The target is the C2 domain of human dysferlin: PPPQREANIYMVPQNIKPALQRTAIEILAWGLRNMKSYQLANISSPSLVVECGGQTVQSCVIRNLRKNPNFDICTLFMEVMLPREELYCPPITVKVIDNRQFGRRPVVGQCTIRSLESFLCDPYSAESP

The starting minibinder is: HIRYIIIIMVFIKNKNAADFDASKYTAEPLNDDIEVTRHVHRQDGDDGVPRLVAVAVRSKTDRPGAALLRFDGDVYLLSIEDGRASLRRIR

This is the structural model for those sequences.
Amino acid sequence: PPPQREANIYMVPQNIKPALQRTAIEILAWGLRNMKSYQLANISSPSLVVECGGQTVQSCVIRNLRKNPNFDICTLFMEVMLPREELYCPPITVKVIDNRQFGRRPVVGQCTIRSLESFLCDPYSAESP
Amino acid sequence: HIRYIIIIMVFIKNKNAADFDASKYTAEPLNDDIEVTRHVHRQDGDDGVPRLVAVAVRSKTDRPGAALLRFDGDVYLLSIEDGRASLRRIR
Repeated sequence: PPPQREANIYMVPQNIKPALQRTAIEILAWGLRNMKSYQLANISSPSLVVECGGQTVQSCVIRNLRKNPNFDICTLFMEVMLPREELYCPPITVKVIDNRQFGRRPVVGQCTIRSLESFLCDPYSAESP
Repeated sequence: HIRYIIIIMVFIKNKNAADFDASKYTAEPLNDDIEVTRHVHRQDGDDGVPRLVAVAVRSKTDRPGAALLRFDGDVYLLSIEDGRASLRRIR
């Protein structure tokens, strides 16, 4: 039978499956800064949504961003099966969702933590060990 | 046997890199039993504007660890023991 896709694409860099370990990820969501507006509307009631390894958790909602841009010491917790070696771990994706009227929840900010092993890329950086 | 990963995070949507003031977000270990590492993450392919400050926390030993965090004028004591973290505002 003919291949449906290029064989090299399906030959992942190795046929080795990393050993997995049950991993508890605890995220203390401290606060938000410089969150002004998005698409002509003020951001008012944001929360964080964090995803890693197929698990997703959501922070508490900041009720009035202009009065208090901090979360009330919001702890997010997830358990995931991740590679034992931190180098192979998937990224952590962080989104800021604004909880608007009528159930609208636009993503007003997004960032990805590529790996805790990013220290290996620049071990001498003053801001990124 | 559960591995623990602990991260304290602040999401910052700067328009310009000059708006980011790293001195407002620091983490310093108070003993040798804890490792704290501050990361500043940027969106790839953009102008490099910071979006997230993350402090990664690890136990280095099986003894309790402690660190001092300074986040935008607030001061916290971070404690870690048995893979469990607590954060107490002290100022």

All structures and binding effects described here are predictions, and none comes from a measurement.

Is changing the binder's phenylalanine 11 to methionine a predicted upgrade over the starting sequence? No, it is probably a downgrade. Phe11, on the binder's first strand, rests against target Met35, Val94, Val96, Gly109, Gln110 and Cys111. Methionine keeps the backbone hydrogen bonds to target Gly31 and Arg33 but lets go of Met35, Val94 and Gly109, so the flexible chain may fill this patch less well than the ring. The starting design remains the parent sequence, on which the next trial builds.

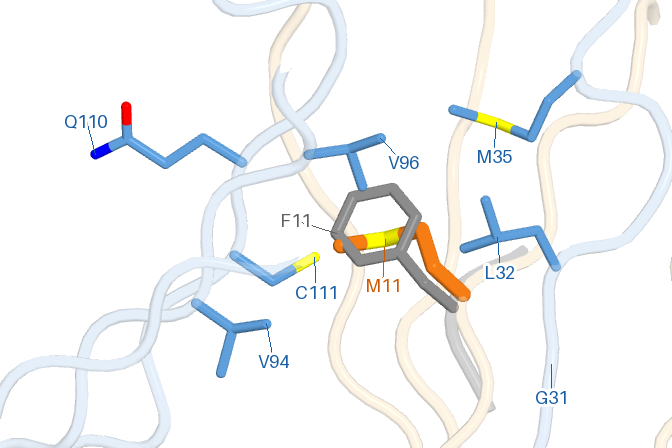
Phenylalanine 11 to methionine, with the old side chain in gray, the new one in orange, and target residues including Met35, Val94, Val96 and Cys111 in blue. The close-ups each come from a single predicted structure, whose polar contacts are dashed; the text counts only contacts that most of the models share.

Which word fits aspartate 44 to asparagine together with arginine 51 to methionine: beneficial, detrimental or neutral? Beneficial, by prediction. Binder loop residue 44 gives up its salt bridge to target Arg114, and residue 51, on the fourth strand, now only grazes target Cys111. The gains lie elsewhere: binder Tyr4 pairs its backbone with target Cys121, while binder Arg3 and Ile5 reach target Leu120 and Phe119, respectively. The local contacts do not explain the improvement, and neither substitution can be credited alone. Both enter the parent sequence.

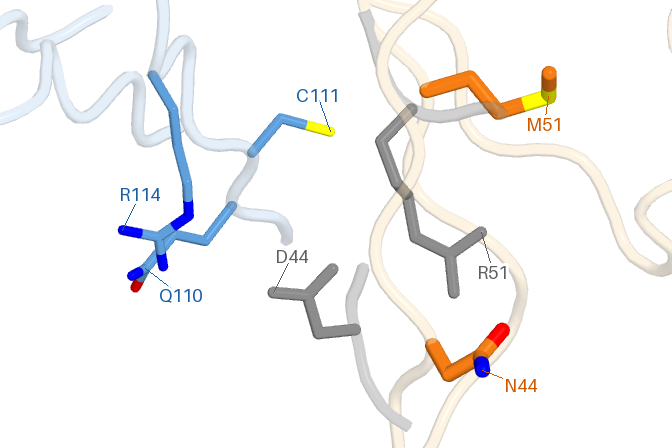
Aspartate 44 to asparagine and arginine 51 to methionine, with target Gln110, Cys111 and Arg114.

Does valine 10 to leucine make the binder stickier? No, it is predicted to be less sticky. On the first strand, valine touches target Trp30, whereas leucine also reaches Gly31, Leu32 and Arg33. Meanwhile, binder Asp47 loses target Tyr38 and Gln39. Valine's branching near the backbone favors a strand, which may matter more here than extra reach. Val10 stays.

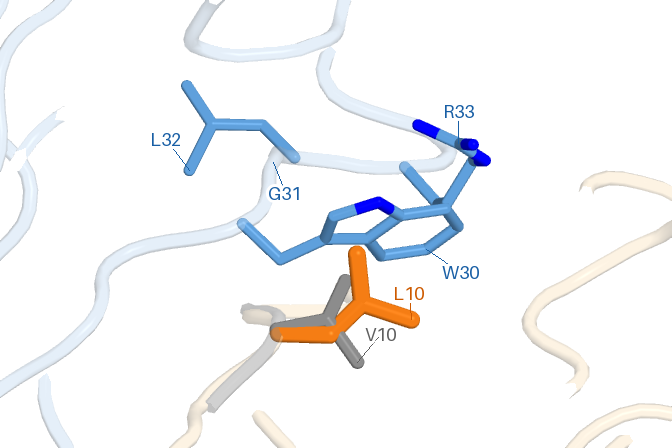
Valine 10 to leucine, beside target Trp30, Gly31, Leu32 and Arg33.

Would the binder bind better or worse after alanine 85 to valine? Neither, as predicted binding is similar. This seventh-strand position brushes target Glu26 and Leu28 as alanine, and Leu28 and Cys121 as valine. It seems too peripheral for a little more bulk to count, and the parent sequence is kept.

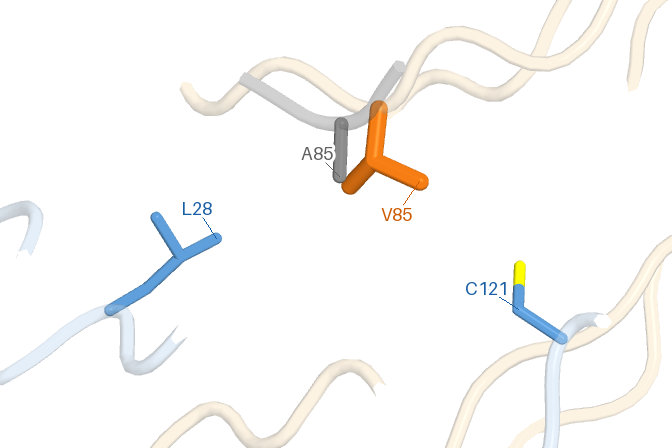
Alanine 85 to valine, near target Leu28 and Cys121.

What is aspartate 72 to glutamate likely to do to binding? It is expected to diminish it slightly. From a binder loop, Asp72 lies against target Arg33 and forms a salt bridge with it. Glutamate has the same charge but finds no lasting partner, which suggests that the bridge depends on side-chain length. Asp72 is retained.

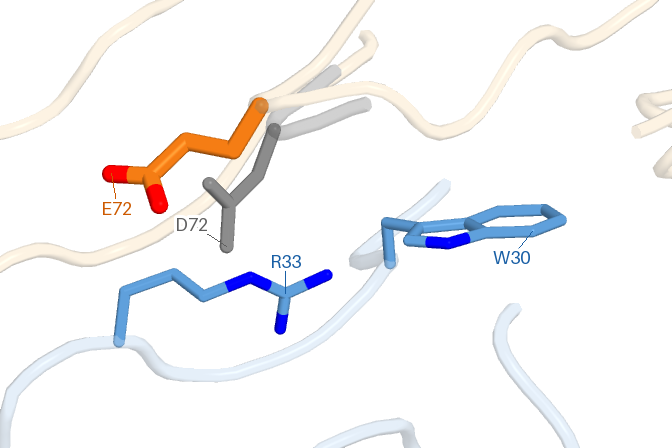
Aspartate 72 to glutamate, with target Trp30 and Arg33.

Does isoleucine 7 to tryptophan make the association less stable? Yes, far less stable in the prediction. Ile7, midway along the first strand, makes backbone hydrogen bonds with target Glu26 and Leu28 and tucks against Ile113 and Phe119. Tryptophan loses these interactions and lies against target Leu28 and Trp30 as the binder shifts position. The large ring probably cannot fit while the strands stay paired, and it is not carried forward.

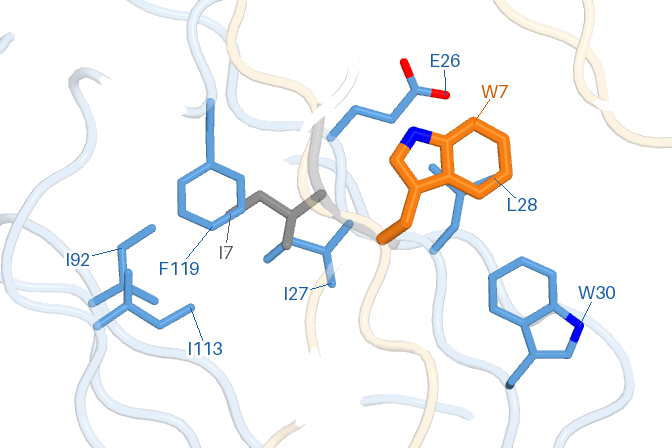
Isoleucine 7 to tryptophan, among target Glu26, Leu28, Trp30, Ile113 and Phe119.

Is isoleucine 6 to arginine, with serine 59 to proline, an upgrade over the parent sequence? No, it is computed to be a sideways move. On the first strand, Arg6 keeps the backbone bond to target Phe119 and the contact with Cys121, and adds a salt bridge to Glu26. On the fourth, Pro59 meets target Tyr124. Losses may offset these gains, since binder Val10 leaves target Trp30 and binder Phe11 leaves target Cys111. Neither substitution is kept.

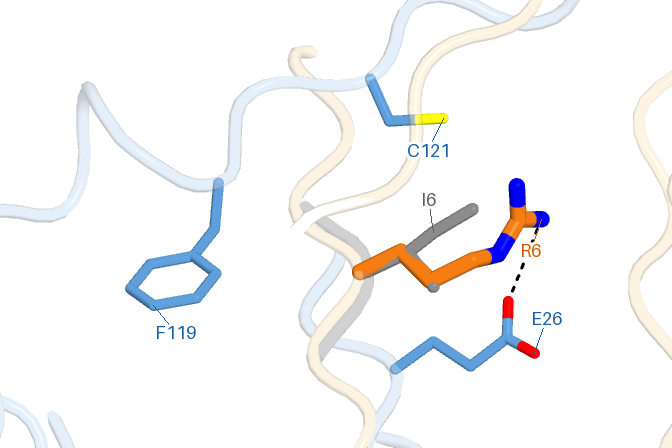
Isoleucine 6 to arginine, with target Glu26, Phe119 and Cys121.

Is lysine 13 to leucine, with valine 55 to isoleucine, beneficial, detrimental or neutral? Strongly detrimental, by prediction. First-strand residue 13 still pairs with target Arg33 and touches Met35, but leucine can only lean on target Val108, where lysine donates a hydrogen bond to the backbone. Fourth-strand residue 55 loses its faint contact with target Phe119, and binder Ile6 loses its backbone bond to that residue. Either substitution could be responsible, and both are dropped.

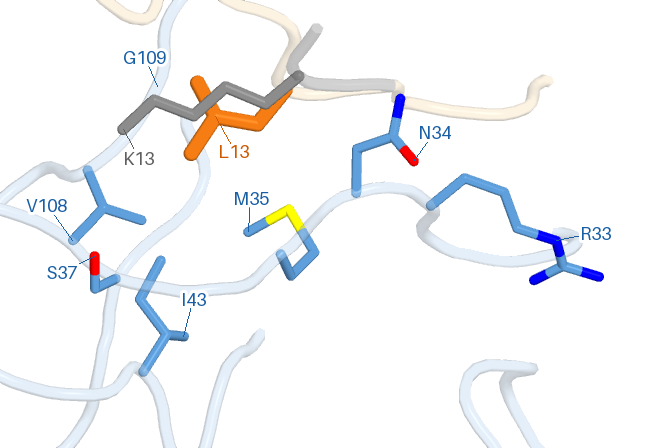
Lysine 13 to leucine, near target Arg33, Met35 and Val108.

Does isoleucine 7 to threonine, with valine 10 to methionine, make the binder stickier? No, the modelled binder is far less sticky. Thr7 preserves the strand pairing and the contact with target Phe119, but trades Ile113 for Ile27. Met10 reaches target Arg33 as well as Trp30, while binder Arg3 loses hydrogen bonds to target Thr23 and Leu82. A small polar residue may suit the hydrophobic surface at position 7 poorly, though this trial cannot separate the two effects. The parent sequence stands.

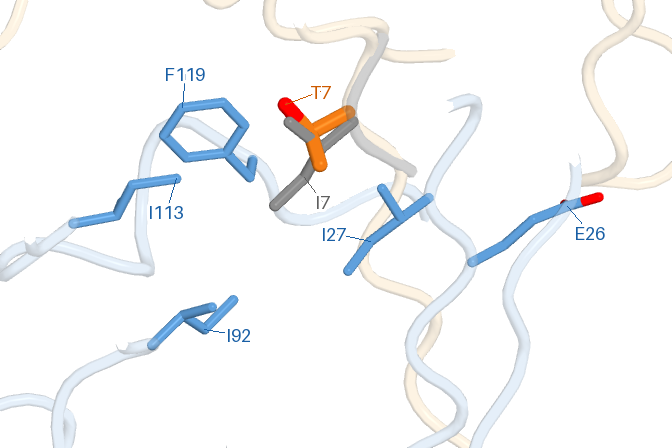
Isoleucine 7 to threonine, among target Ile27, Ile92, Ile113 and Phe119.

Would binding be better or worse after aspartate 74 to glutamate? Slightly better, according to the prediction. This sixth-strand residue stays against target Trp30 and gains a hydrogen bond to target Asn70. The extra methylene that seems unhelpful at position 72 plausibly brings a partner within reach here. Glu74 joins the parent sequence.

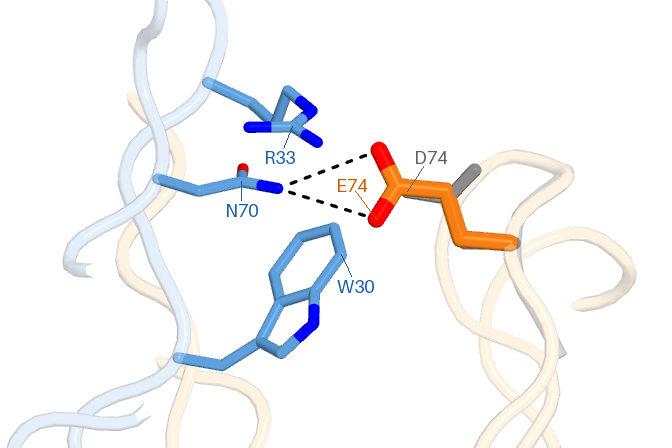
Aspartate 74 to glutamate, with target Trp30, Arg33 and Asn70.

What is isoleucine 2 to leucine likely to do to predicted binding? Likely nothing. In the binder's opening loop, leucine keeps target Arg22 and Ala24 and adds Thr23. Binder His39 gains a hydrogen bond to target Ser118, but binder Tyr4 and Ile6 lose their backbone bonds to target Cys121 and Phe119. The changes may cancel, and Ile2 stays.

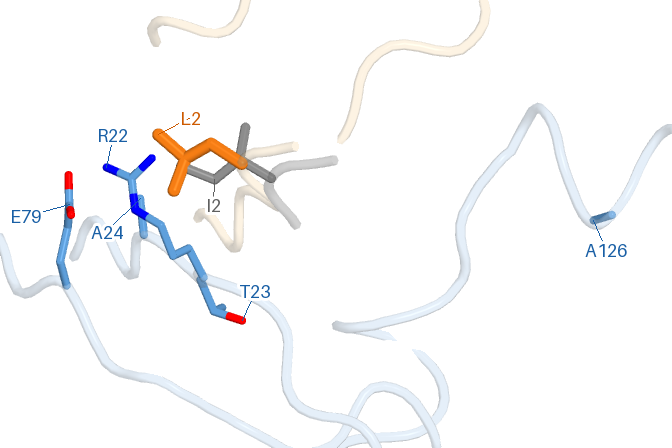
Isoleucine 2 to leucine, beside target Arg22, Thr23 and Ala24.

Does phenylalanine 11 to methionine make the association less stable in the present parent sequence? No, computed stability is about the same. Methionine gives up target Leu48 and Gly109, but this time it holds Val94 and picks up Met35. That fuller coverage may explain the difference from the first trial, so the effect of a substitution can depend on the sequence around it. Phe11 is retained.

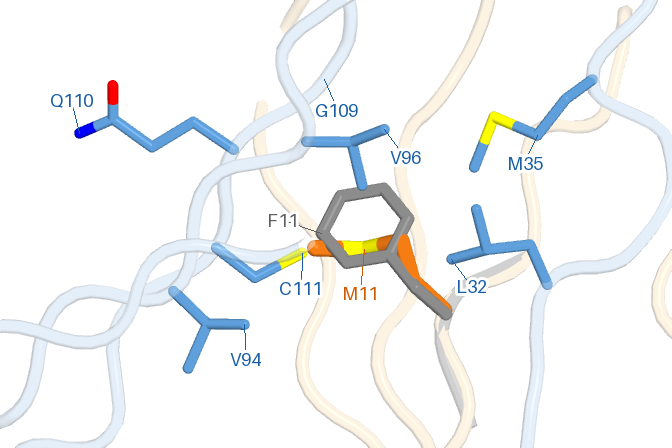
Phenylalanine 11 to methionine, among target Met35, Val94, Val96 and Gly109.

Is isoleucine 6 to arginine an upgrade when paired with isoleucine 12 to valine? No, the prediction is a sideways move. Arg6 again forms a salt bridge to target Glu26, and farther along the strand Val12 touches target Arg33 as isoleucine does. Binder Val10 again loses target Trp30. In neither pairing does the added bridge come with a net gain, and the parent sequence is unchanged.

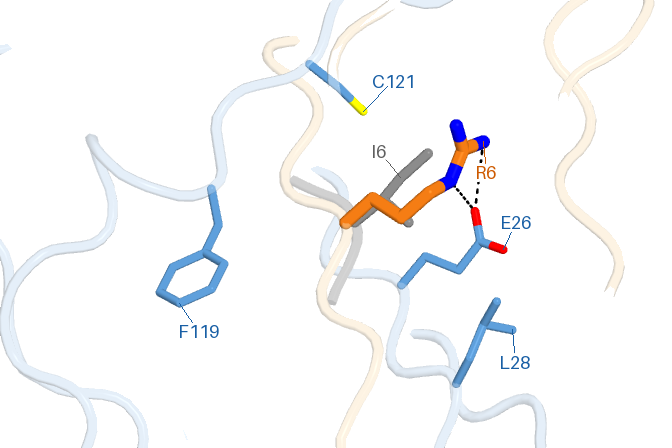
Isoleucine 6 to arginine, near target Glu26, Leu28, Phe119 and Cys121.

Would you call histidine 1 to glycine beneficial, detrimental or neutral? Neutral, as modelled. The binder's first residue only skims target Gln21, Arg22 and the target's C-terminal tail, and glycine still skims Gln21 and Arg22. With so little held, there is apparently little to lose. His1 remains.

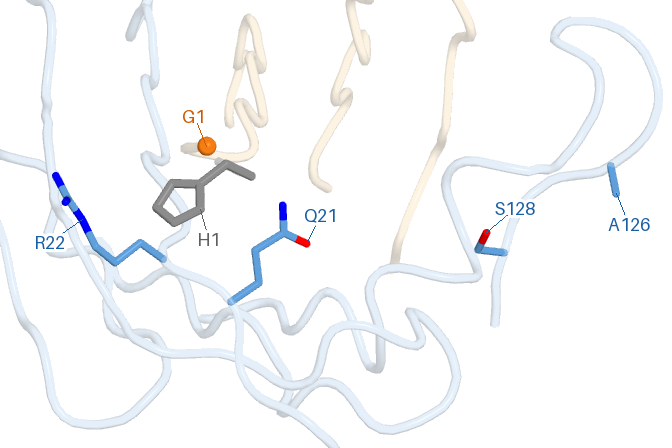
Histidine 1 to glycine, with target Gln21, Arg22, Ala126 and Ser128.

Does isoleucine 2 to leucine, with glutamine 43 to threonine, make the binder stickier? No, it is predicted to be about equally sticky. Leu2 again adds target Thr23, and third-strand residue 43 exchanges packing against target Gln110 for a hydrogen bond to its backbone. Elsewhere, binder Lys13 loses a hydrogen bond to target Ser37. This looks like an even trade, and neither substitution is adopted.

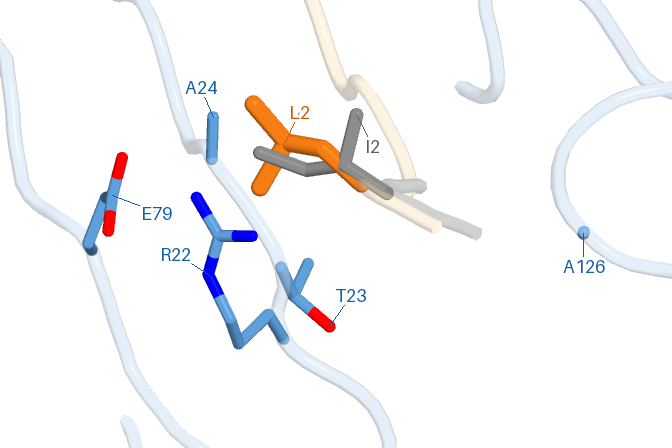
Isoleucine 2 to leucine, near target Arg22, Thr23, Ala24 and Glu79.

Would the binder bind better or worse after glutamate 74 to asparagine? Neither, it is expected to bind similarly. The shorter side chain keeps target Trp30 but loses the hydrogen bond to Asn70, which suggests that this bond is worth only a little. Glu74 stays.

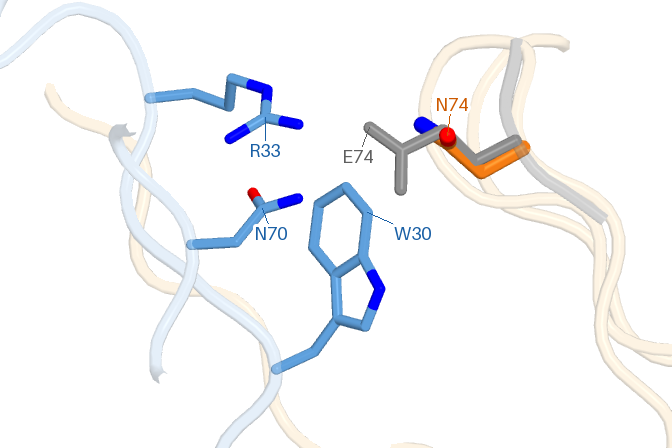
Glutamate 74 to asparagine, with target Trp30, Arg33 and Asn70.

What is tyrosine 76 to valine likely to do to binding? It is predicted to enhance it. On the sixth strand, Tyr76 hydrogen-bonds to target Trp30 and lies against both Trp30 and Ile73. Valine keeps only the packing against Trp30, while binder Glu74 takes up a hydrogen bond to it. Binder Ile7 and Met9 also gain target Ile27 and Ala29, respectively. The smaller, strand-favoring residue may let its neighbors settle more closely. Val76 is carried forward.

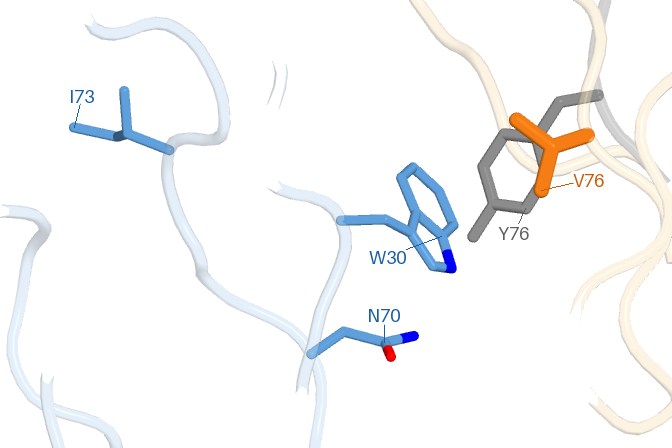
Tyrosine 76 to valine, beside target Trp30, Asn70 and Ile73.

The best design carries Asn44, Met51, Glu74 and Val76, and is predicted to bind far better than the start, with a confidently modelled interface: HIRYIIIIMVFIKNKNAADFDASKYTAEPLNDDIEVTRHVHRQNGDDGVPMLVAVAVRSKTDRPGAALLRFDGEVVLLSIEDGRASLRRIR

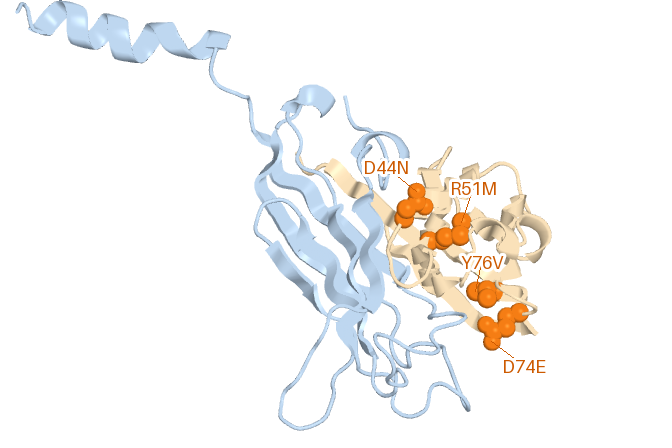
The final complex, with the target in pale blue, the binder in pale orange, and side chains that differ from the start as orange spheres.

What, then, does this target want from a binder? The predictions favor a long strand, binder residues 3 to 13, whose backbone pairs with the target from Arg22 to Arg33 and also bonds to target Phe119 and Cys121. Binder Ile5, Ile7, Met9 and Phe11 supply the hydrophobic side chains. Position 7 does best with isoleucine among the residues tried, position 10 with compact valine, and position 11 with phenylalanine, though methionine is tolerated in one background. At the strand's ends, binder Arg3 and Lys13 offer long hydrogen-bond donors to the target's backbone.

Around target Trp30 and Arg33, the predictions favor a short acid at binder position 72, a small hydrophobic residue at 76 and, marginally, glutamate at 74. Asn44 and Met51 are supported only as a pair, while binder positions 1, 2, 6, 12, 43, 59 and 85 tolerate the substitutions tried without benefit. The predictions argue against a bulky ring at 7, leucine at 10 and a longer acid at 72, and against combining Thr7 with Met10 or Leu13 with Ile55. Above all, they favor side chains that fit while leaving the paired strand undisturbed.